# Minibinder designs against a PadR-domain protein

The target is Transcription regulator PadR N-terminal domain-containing protein.

Target sequence: MSVAHALLGVLAEGAAHGYDLKRVHDERFPGAKPLAFGQVYAALARMEKDGLVEVAETLRDGGPERTTYAITPLGRDELDTWLATAERAGPYPADDLVRKTVTALRLGADAGGFLARQRAVHLAAMKHQLQLQDSTTDTAARIVIDHTVSHLDAELRWLESAAARVAEAGRAPV

Starting binder: SNYLSEEEQKELRKLIREKVKEYLKTGKFNKYRIFAEYFVDIKDSEDIIIQKMEIFEEVVKEILQ

The two are predicted to dock like this:
């Protein structure tokens, strides 16, 4: 639903076809996984069924069909409600970092080694994001990058704490 | 190679100490942002980053004691 609302936000600025919606979305959220065209068309089909968008124009010019979508008054109301509603503060989906750490501990595997490698991966990602931040002037794009950098920082702090706990447990008498 | 030479480690410690003290004076010290911004190279292998990270943490601990 959040992807659908983001696309609805793009359509609120003007009618567009699915290729443009994908392109604009991916440009606005450069740290996120790019949308597949199938995701965009599924969201448009759902929103059309729900009356949030409508077909404004369809062009067939010997190539792929180019259907232009426009937001409806109901779509505008839905978007306004979504923007006015605060998001829940968690719980967040289960994270592979936590799952792998717990699994390694239960199996007696090298959790310390995993955590060290994972910290290096996160630091490399942090470097990349800081470089992207320095080269980005659009305010909304910088806010998105800042969110990613803050998330990496929090995970790095958690990884450091987890590594310390693992090292302490390995020194405990049996 | 996949490790820092003794000379490289010595220079790294010096640069880390200077940068950490600089940011501590401003009240804008963020350990992982400073490390990634100033001491991680995009070309660094995982092994090099781990070595640099261990040195960085050691120096930060010394300064904050």

All structures here were modelled, so every effect on binding should be read as a prediction, not a measurement.

## Helix 2 and its neighbours

For the binder in complex with the target, Y32E was a predicted affinity-reducing change from the starting template. Tyr32, on binder helix 2, had hydrogen-bonded to target Arg119 and Glu160 and lain against Leu156 and Arg157. Glutamate kept only the Leu156 contact and brought negative charge near target Asp153 and Glu160. Ring loss and repulsion probably outweighed a new hydrogen bond from binder Asn30 to Asp153.

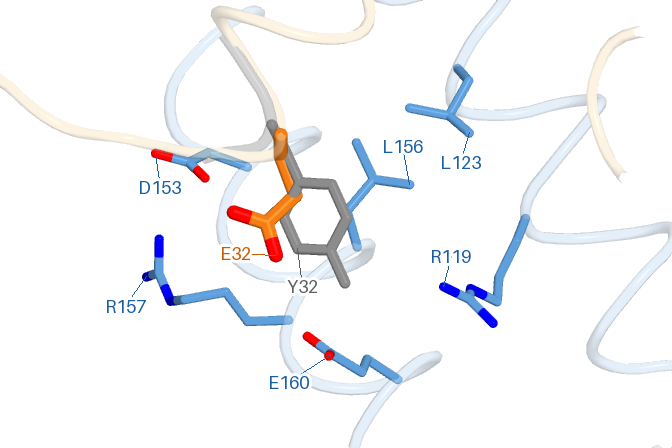
Y32E near target Arg119, Asp153, Leu156 and Glu160, with the old side chain gray, the new one orange and target residues blue. Here and below, any dashes link polar atoms that lie close in one sampled model; the description keeps to bonds found in a majority of the models.

Compared with the template, the binder carrying E37Q showed essentially no change in predicted affinity. Glu37, on helix 2, had sat near the like-charged target Asp134. Glutamine removed that pairing and kept the backbone hydrogen bond to target Lys127, so neutralizing the charge was apparently not enough to help.

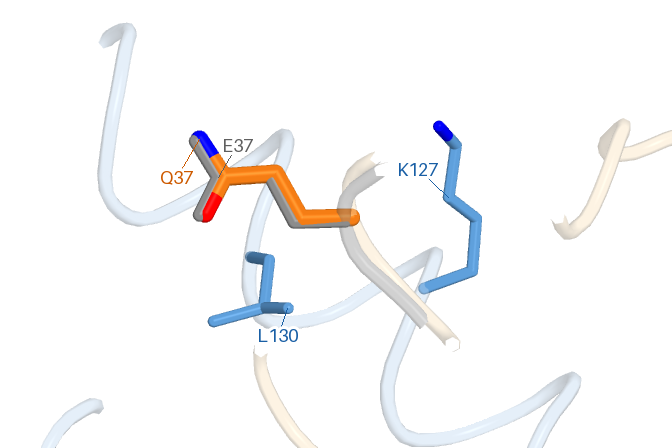
E37Q beside target Lys127 and Leu130.

With K31R and F35W on helix 2, the binder's predicted hold loosened sharply. Lys31 had formed a salt bridge with target Glu160, and Phe35 had rested on Leu123. The variant could not be placed reliably, leaving its contacts unknown. Arginine preserves the charge and tryptophan the aromatic character, so shape may have mattered, but neither edit was tested alone.

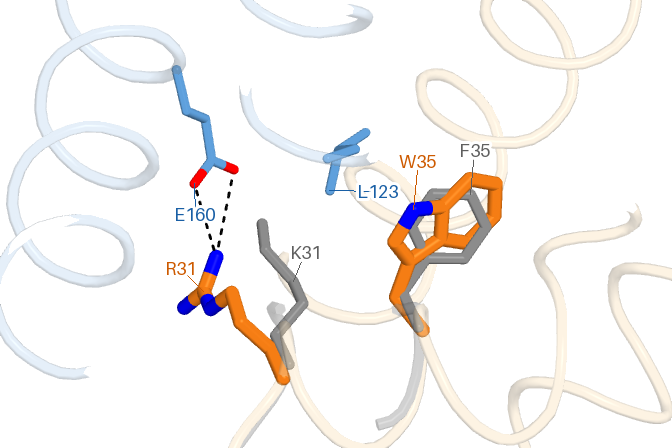
K31R and F35W with target Leu123 and Glu160.

The pair A36I and E46Y was computed to reduce affinity. On binder helix 2, Ala36 had touched target Met126; isoleucine added Leu123 and Lys127, including a backbone hydrogen bond to the latter. On helix 3, Tyr46 kept the glutamate's contact with target Ala120 and added Val121. These broader contacts did not explain the loss.

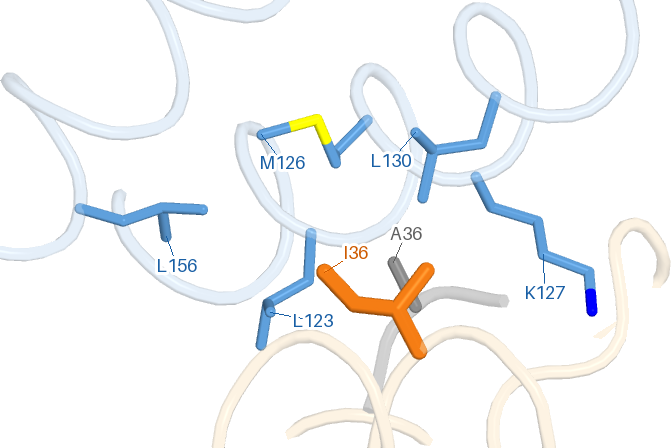
A36I among target Leu123, Met126, Lys127 and Leu130.

## The connecting loop and the two helices

Relative to the template, V40Y with M53W showed little change in modelled affinity. In the binder's loop, Tyr40 kept the valine's packing against target Lys127 and reached Ala124, but lost the backbone hydrogen bond. On helix 3, Trp53 covered target Arg119 and Leu123 as methionine had. Binder Asn30 and Ala36 gained contacts, while Ile49 left Leu123 and Glu57 lost its salt bridge to Arg119, so gains and losses may have cancelled.

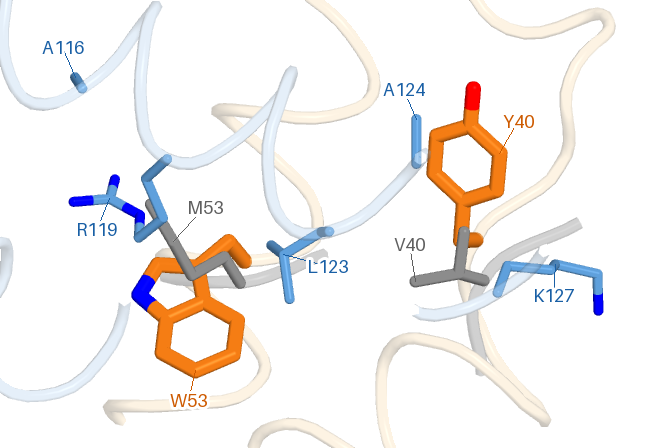
V40Y and M53W with target Arg119, Leu123, Ala124 and Lys127.

When E37I and I49V were present, the predicted hold loosened. Binder Ile37 kept the backbone bond to target Lys127 and added nonpolar contact with Leu130, while the shorter Val49 on helix 3 kept Ala120 but lost Leu123. That lost packing was a plausible, unproven cause. New interactions from binder Asn30 and Arg33 to target Asp153, and from Ala36 to Lys127, did not compensate.

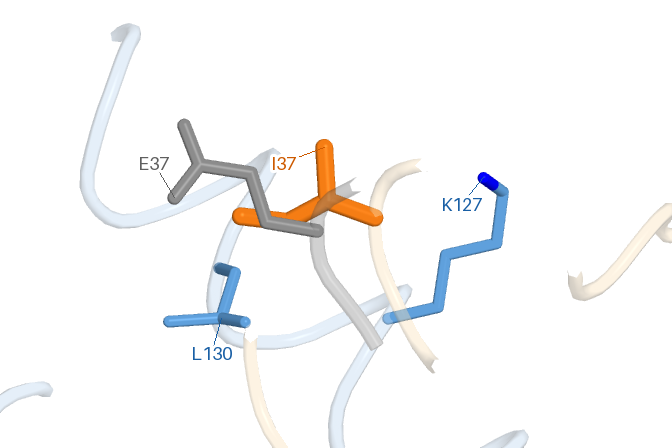
E37I beside target Lys127 and Leu130.

E57Q, on binder helix 3, was predicted to be roughly affinity-neutral. Glu57 had formed a salt bridge with target Arg119 while lying near the like-charged Glu160. Glutamine hydrogen-bonded to Arg119 instead, perhaps giving up about as much attraction as repulsion.

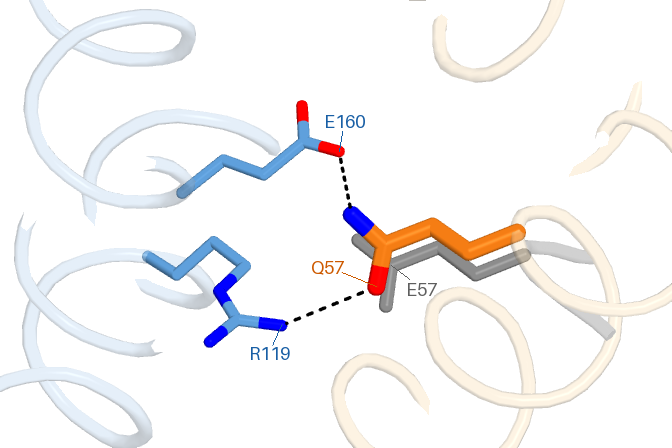
E57Q with target Arg119 and Glu160.

## The helix 2 face

Against the template, R33F showed a loss of predicted affinity. The long arm of binder Arg33 had lain along target Met126 and Val149, whereas phenylalanine only grazed Leu130. The rigid ring apparently fitted this spot poorly, and new hydrogen bonds from binder Asn30 and Tyr32 did not make up for it.

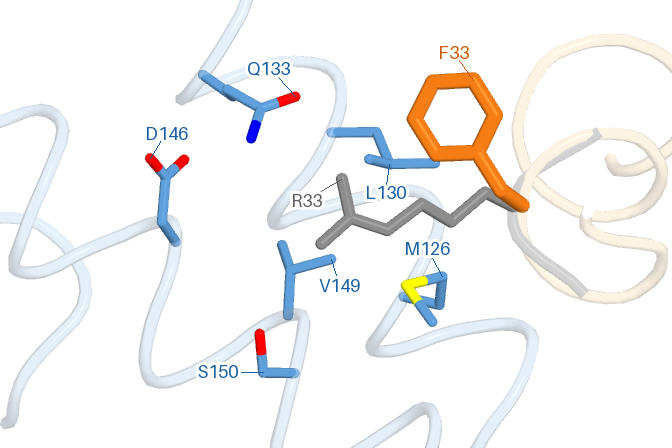
R33F near target Met126, Leu130 and Val149.

Given Y32E together with V40W, the modelled hold became far looser. No dependable binding arrangement emerged, so the fate of the binder's contacts from position 32 to target Glu160 and from position 40 to Lys127 was unknown. Y32E alone had cost less, suggesting that the bulky tryptophan added harm in this background.

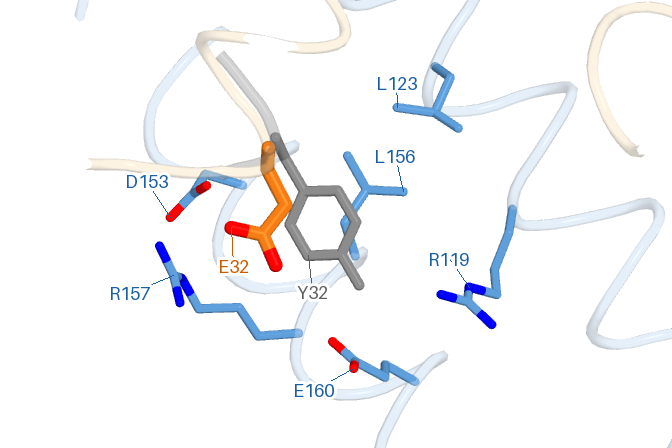
Y32E, laid onto the earlier design's pose, near target Arg119, Asp153, Leu156 and Glu160.

R33A combined with A36W was a strongly affinity-reducing change in the prediction. Binder Arg33 and Ala36 had both touched target Met126, and the variant's position on the target was uncertain. Shortening one side chain may have removed packing while enlarging the other caused crowding, but their effects could not be separated.

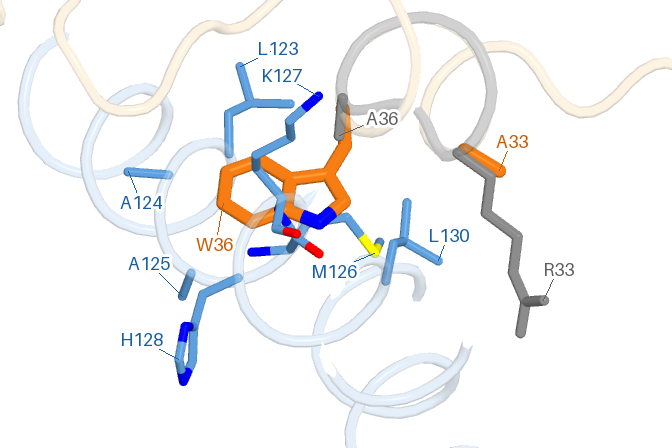
R33A and A36W, laid onto the earlier design's pose, near target Leu123, Met126, Lys127 and Leu130.

The binder carrying N30F and E37S showed lower computed affinity than the template. Asn30, in the loop before helix 2, had only brushed target Asp153 and Arg157, and phenylalanine found no lasting contact. Binder Ser37 kept the backbone bond to target Lys127. An exposed ring, or serine's weaker preference for helices, might have been responsible; the contacts did not settle it.

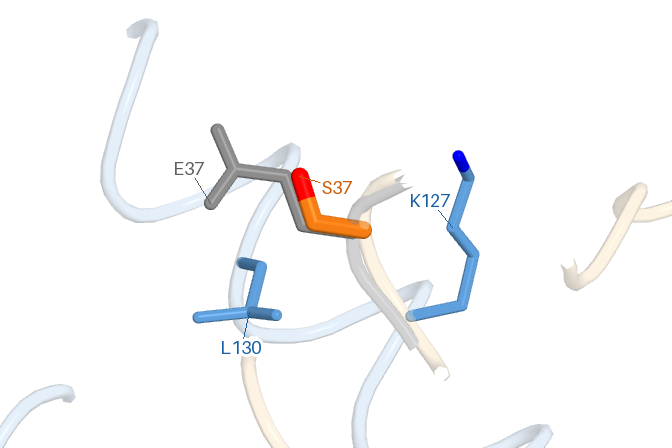
E37S beside target Lys127 and Leu130.

With E37R and E46V in place, the predicted hold tightened, and this design became the template. Binder Arg37 kept the backbone bond to target Lys127, lay against Leu130 and turned the charge conflict with Asp134 into a salt bridge. Val46 added target Arg117 to the existing Ala120 contact, and binder Asn30 and Arg33 engaged Asp153. Arginine's nonpolar arm and positive tip plausibly suited adjacent greasy and acidic residues, though neither edit could be credited alone.

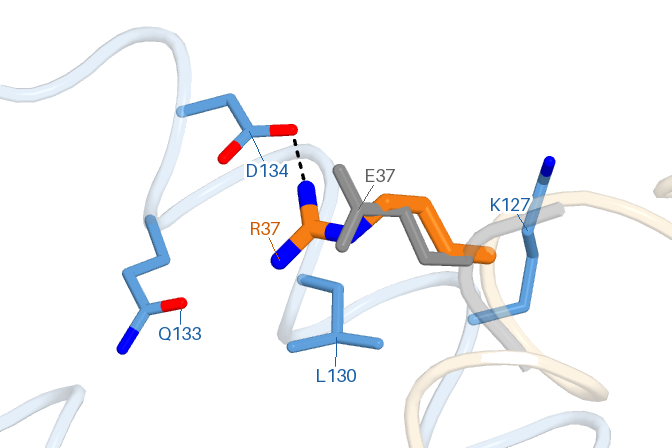
E37R with target Lys127, Leu130 and Asp134.

On this template, R33I was close to affinity-neutral in the model. Binder Arg33 had touched target Val149 and formed a salt bridge with Asp153; isoleucine instead met Met126 and Leu130, while binder Met53 lost contact with Arg119. Unlike the earlier phenylalanine, isoleucine seemed to pack well enough to offset what it gave up.

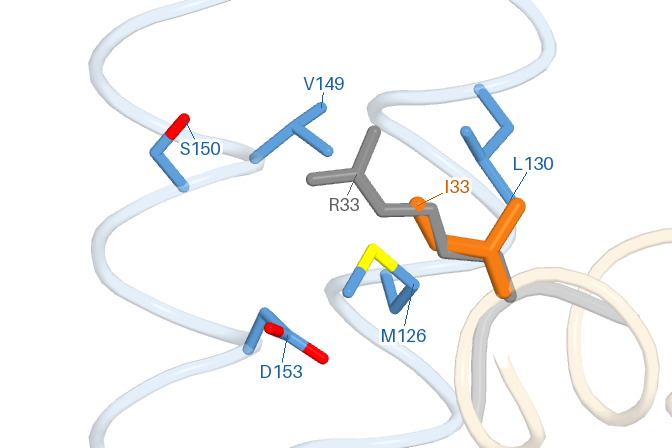
R33I among target Met126, Leu130, Val149 and Asp153.

## The target's Arg119 and Leu123 patch

Compared with the template, E57D showed no real change in predicted affinity. The shorter binder side chain lost the salt bridge to target Arg119 and stayed near Glu160. Together with E57Q, this suggested that the bridge contributed little.

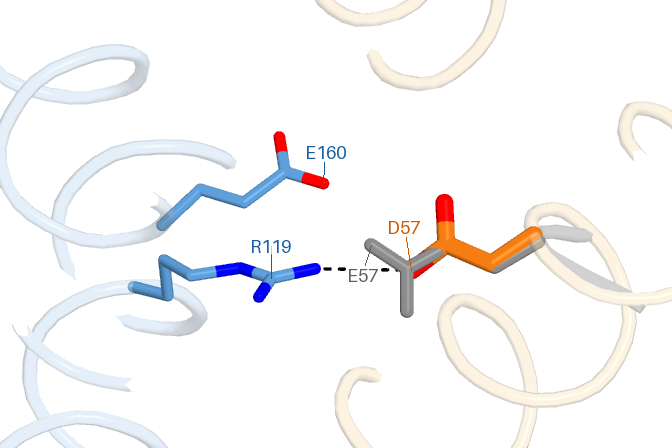
E57D with target Arg119 and Glu160.

Once M53Y was present, the binder's modelled hold tightened, and the edit was carried into the template. Tyr53 lay against target Arg119 and Leu123, just as methionine had. Binder Arg33 regained target Met126, and Glu57 lost its salt bridge. A flat ring may cover the arginine and leucine better than a flexible chain, although the larger tryptophan had brought no gain when paired with V40Y.

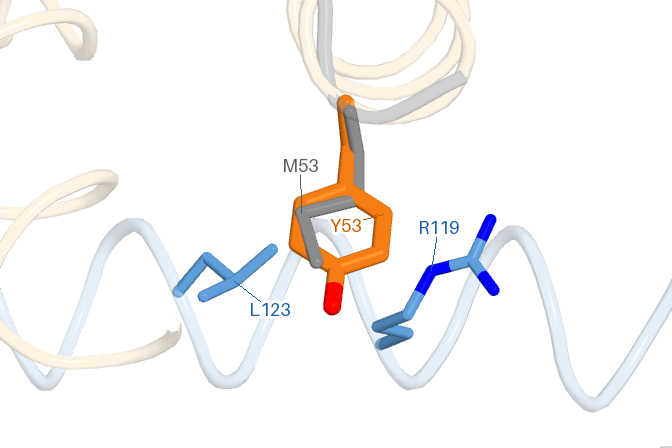
M53Y against target Arg119 and Leu123.

Y53F was predicted to be about affinity-neutral, and tyrosine stayed in the template. Binder Phe53 kept the contacts with target Arg119 and Leu123, implying that the ring mattered more than its hydroxyl.

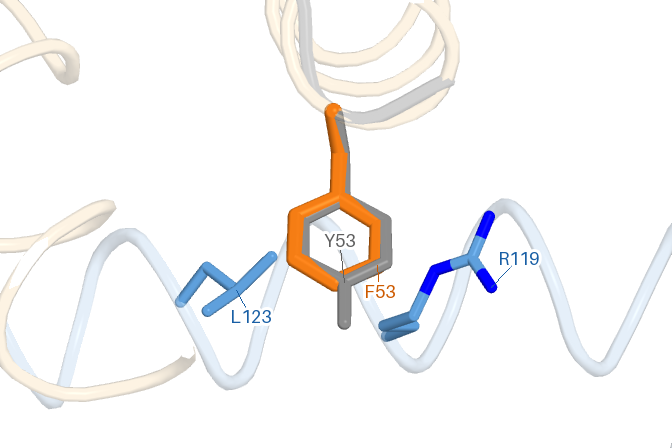
Y53F against target Arg119 and Leu123.

## Helix 2 and the start of helix 3

Relative to the template, Y32I with V40W showed a large loss of predicted affinity. Binder Ile32 kept target Leu156 and Arg157 but lost the tyrosine's Leu123 contact and hydrogen bond to Glu160. Trp40 retained the valine's interactions with target Lys127 and spread onto Leu123 and Ala124, while binder Arg33 lost Met126 and Ile49 lost Leu123. Losing the tyrosine, displacement of neighbours by tryptophan, or both could account for the drop.

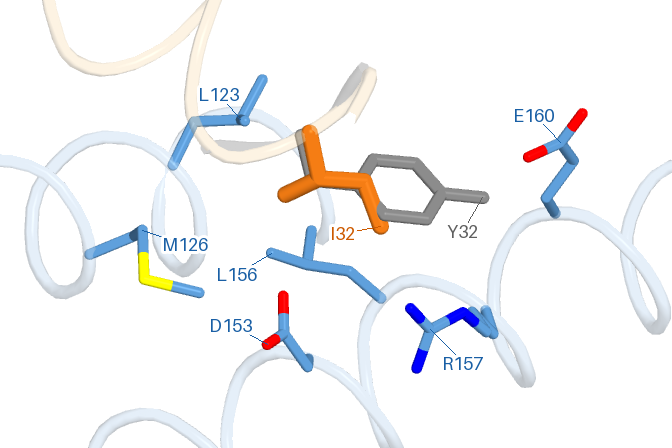
Y32I near target Leu123, Leu156, Arg157 and Glu160.

With A36D and V46Y, the predicted hold loosened greatly. Binder Ala36 had nestled against target Met126 and Lys127, and Val46 against Arg117, but the variant gave no trustworthy complex. Burying a carboxylate beside methionine could be costly, and Tyr46 had also appeared in an earlier unfavorable pair, so either edit may have contributed.

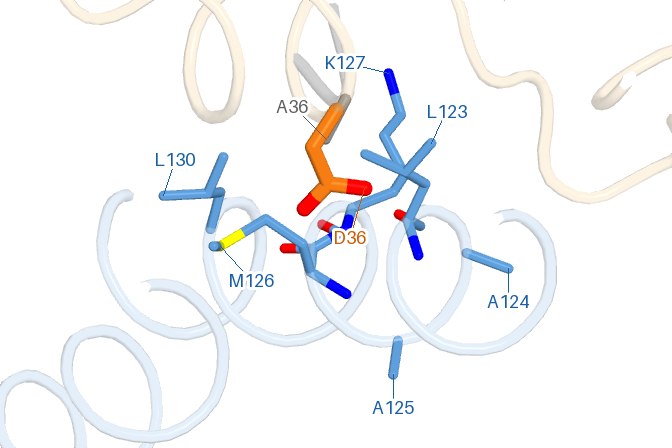
A36D, laid onto the earlier design's pose, near target Leu123, Met126 and Lys127.

## What the target wants

The best design carried E37R, E46V and M53Y. Its predicted binding was far better than that of the starting binder, and its interface was modelled with confidence.

Final binder: SNYLSEEEQKELRKLIREKVKEYLKTGKFNKYRIFARYFVDIKDSVDIIIQKYEIFEEVVKEILQ

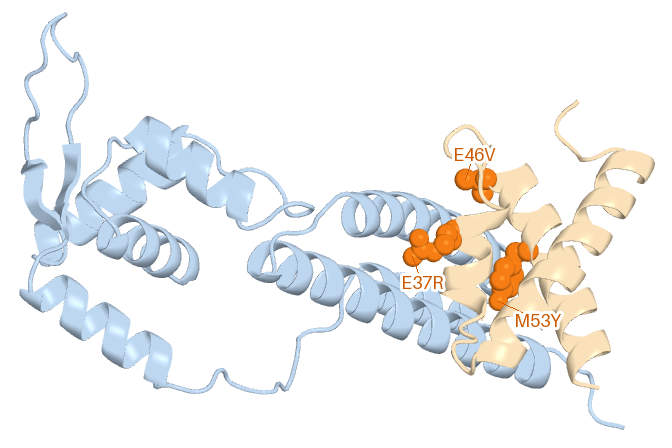
The final complex, with the target pale blue, the binder pale orange and side chains that differ from the start as orange spheres.

The predictions favor a nonpolar center around target Leu123, covered by binder Tyr32, Phe35, Ile49 and a tyrosine or phenylalanine at position 53. They favor keeping compact side chains at binder Ala36 and Val40, beside target Met126 and Lys127, with Val46 and Ile50 lying along target Arg117.

Around that center, the models favor positive or hydrogen-bonding partners for the target's acidic residues: binder Lys31 and Tyr32 for Glu160, Asn30 and Arg33 for Asp153, and Arg37 for Asp134. The support for Arg37 and Val46 came only as a pair. Binder position 33 also accepted isoleucine, and position 57 tolerated glutamine or aspartate.

The clearest edits to avoid, by these predictions, are glutamate at binder position 32 and phenylalanine at 33. Bulk or negative charge at 36, tryptophan at 35 or 40, tyrosine at 46 and a shorter side chain at 49 are also suspect, though each was seen only alongside another edit.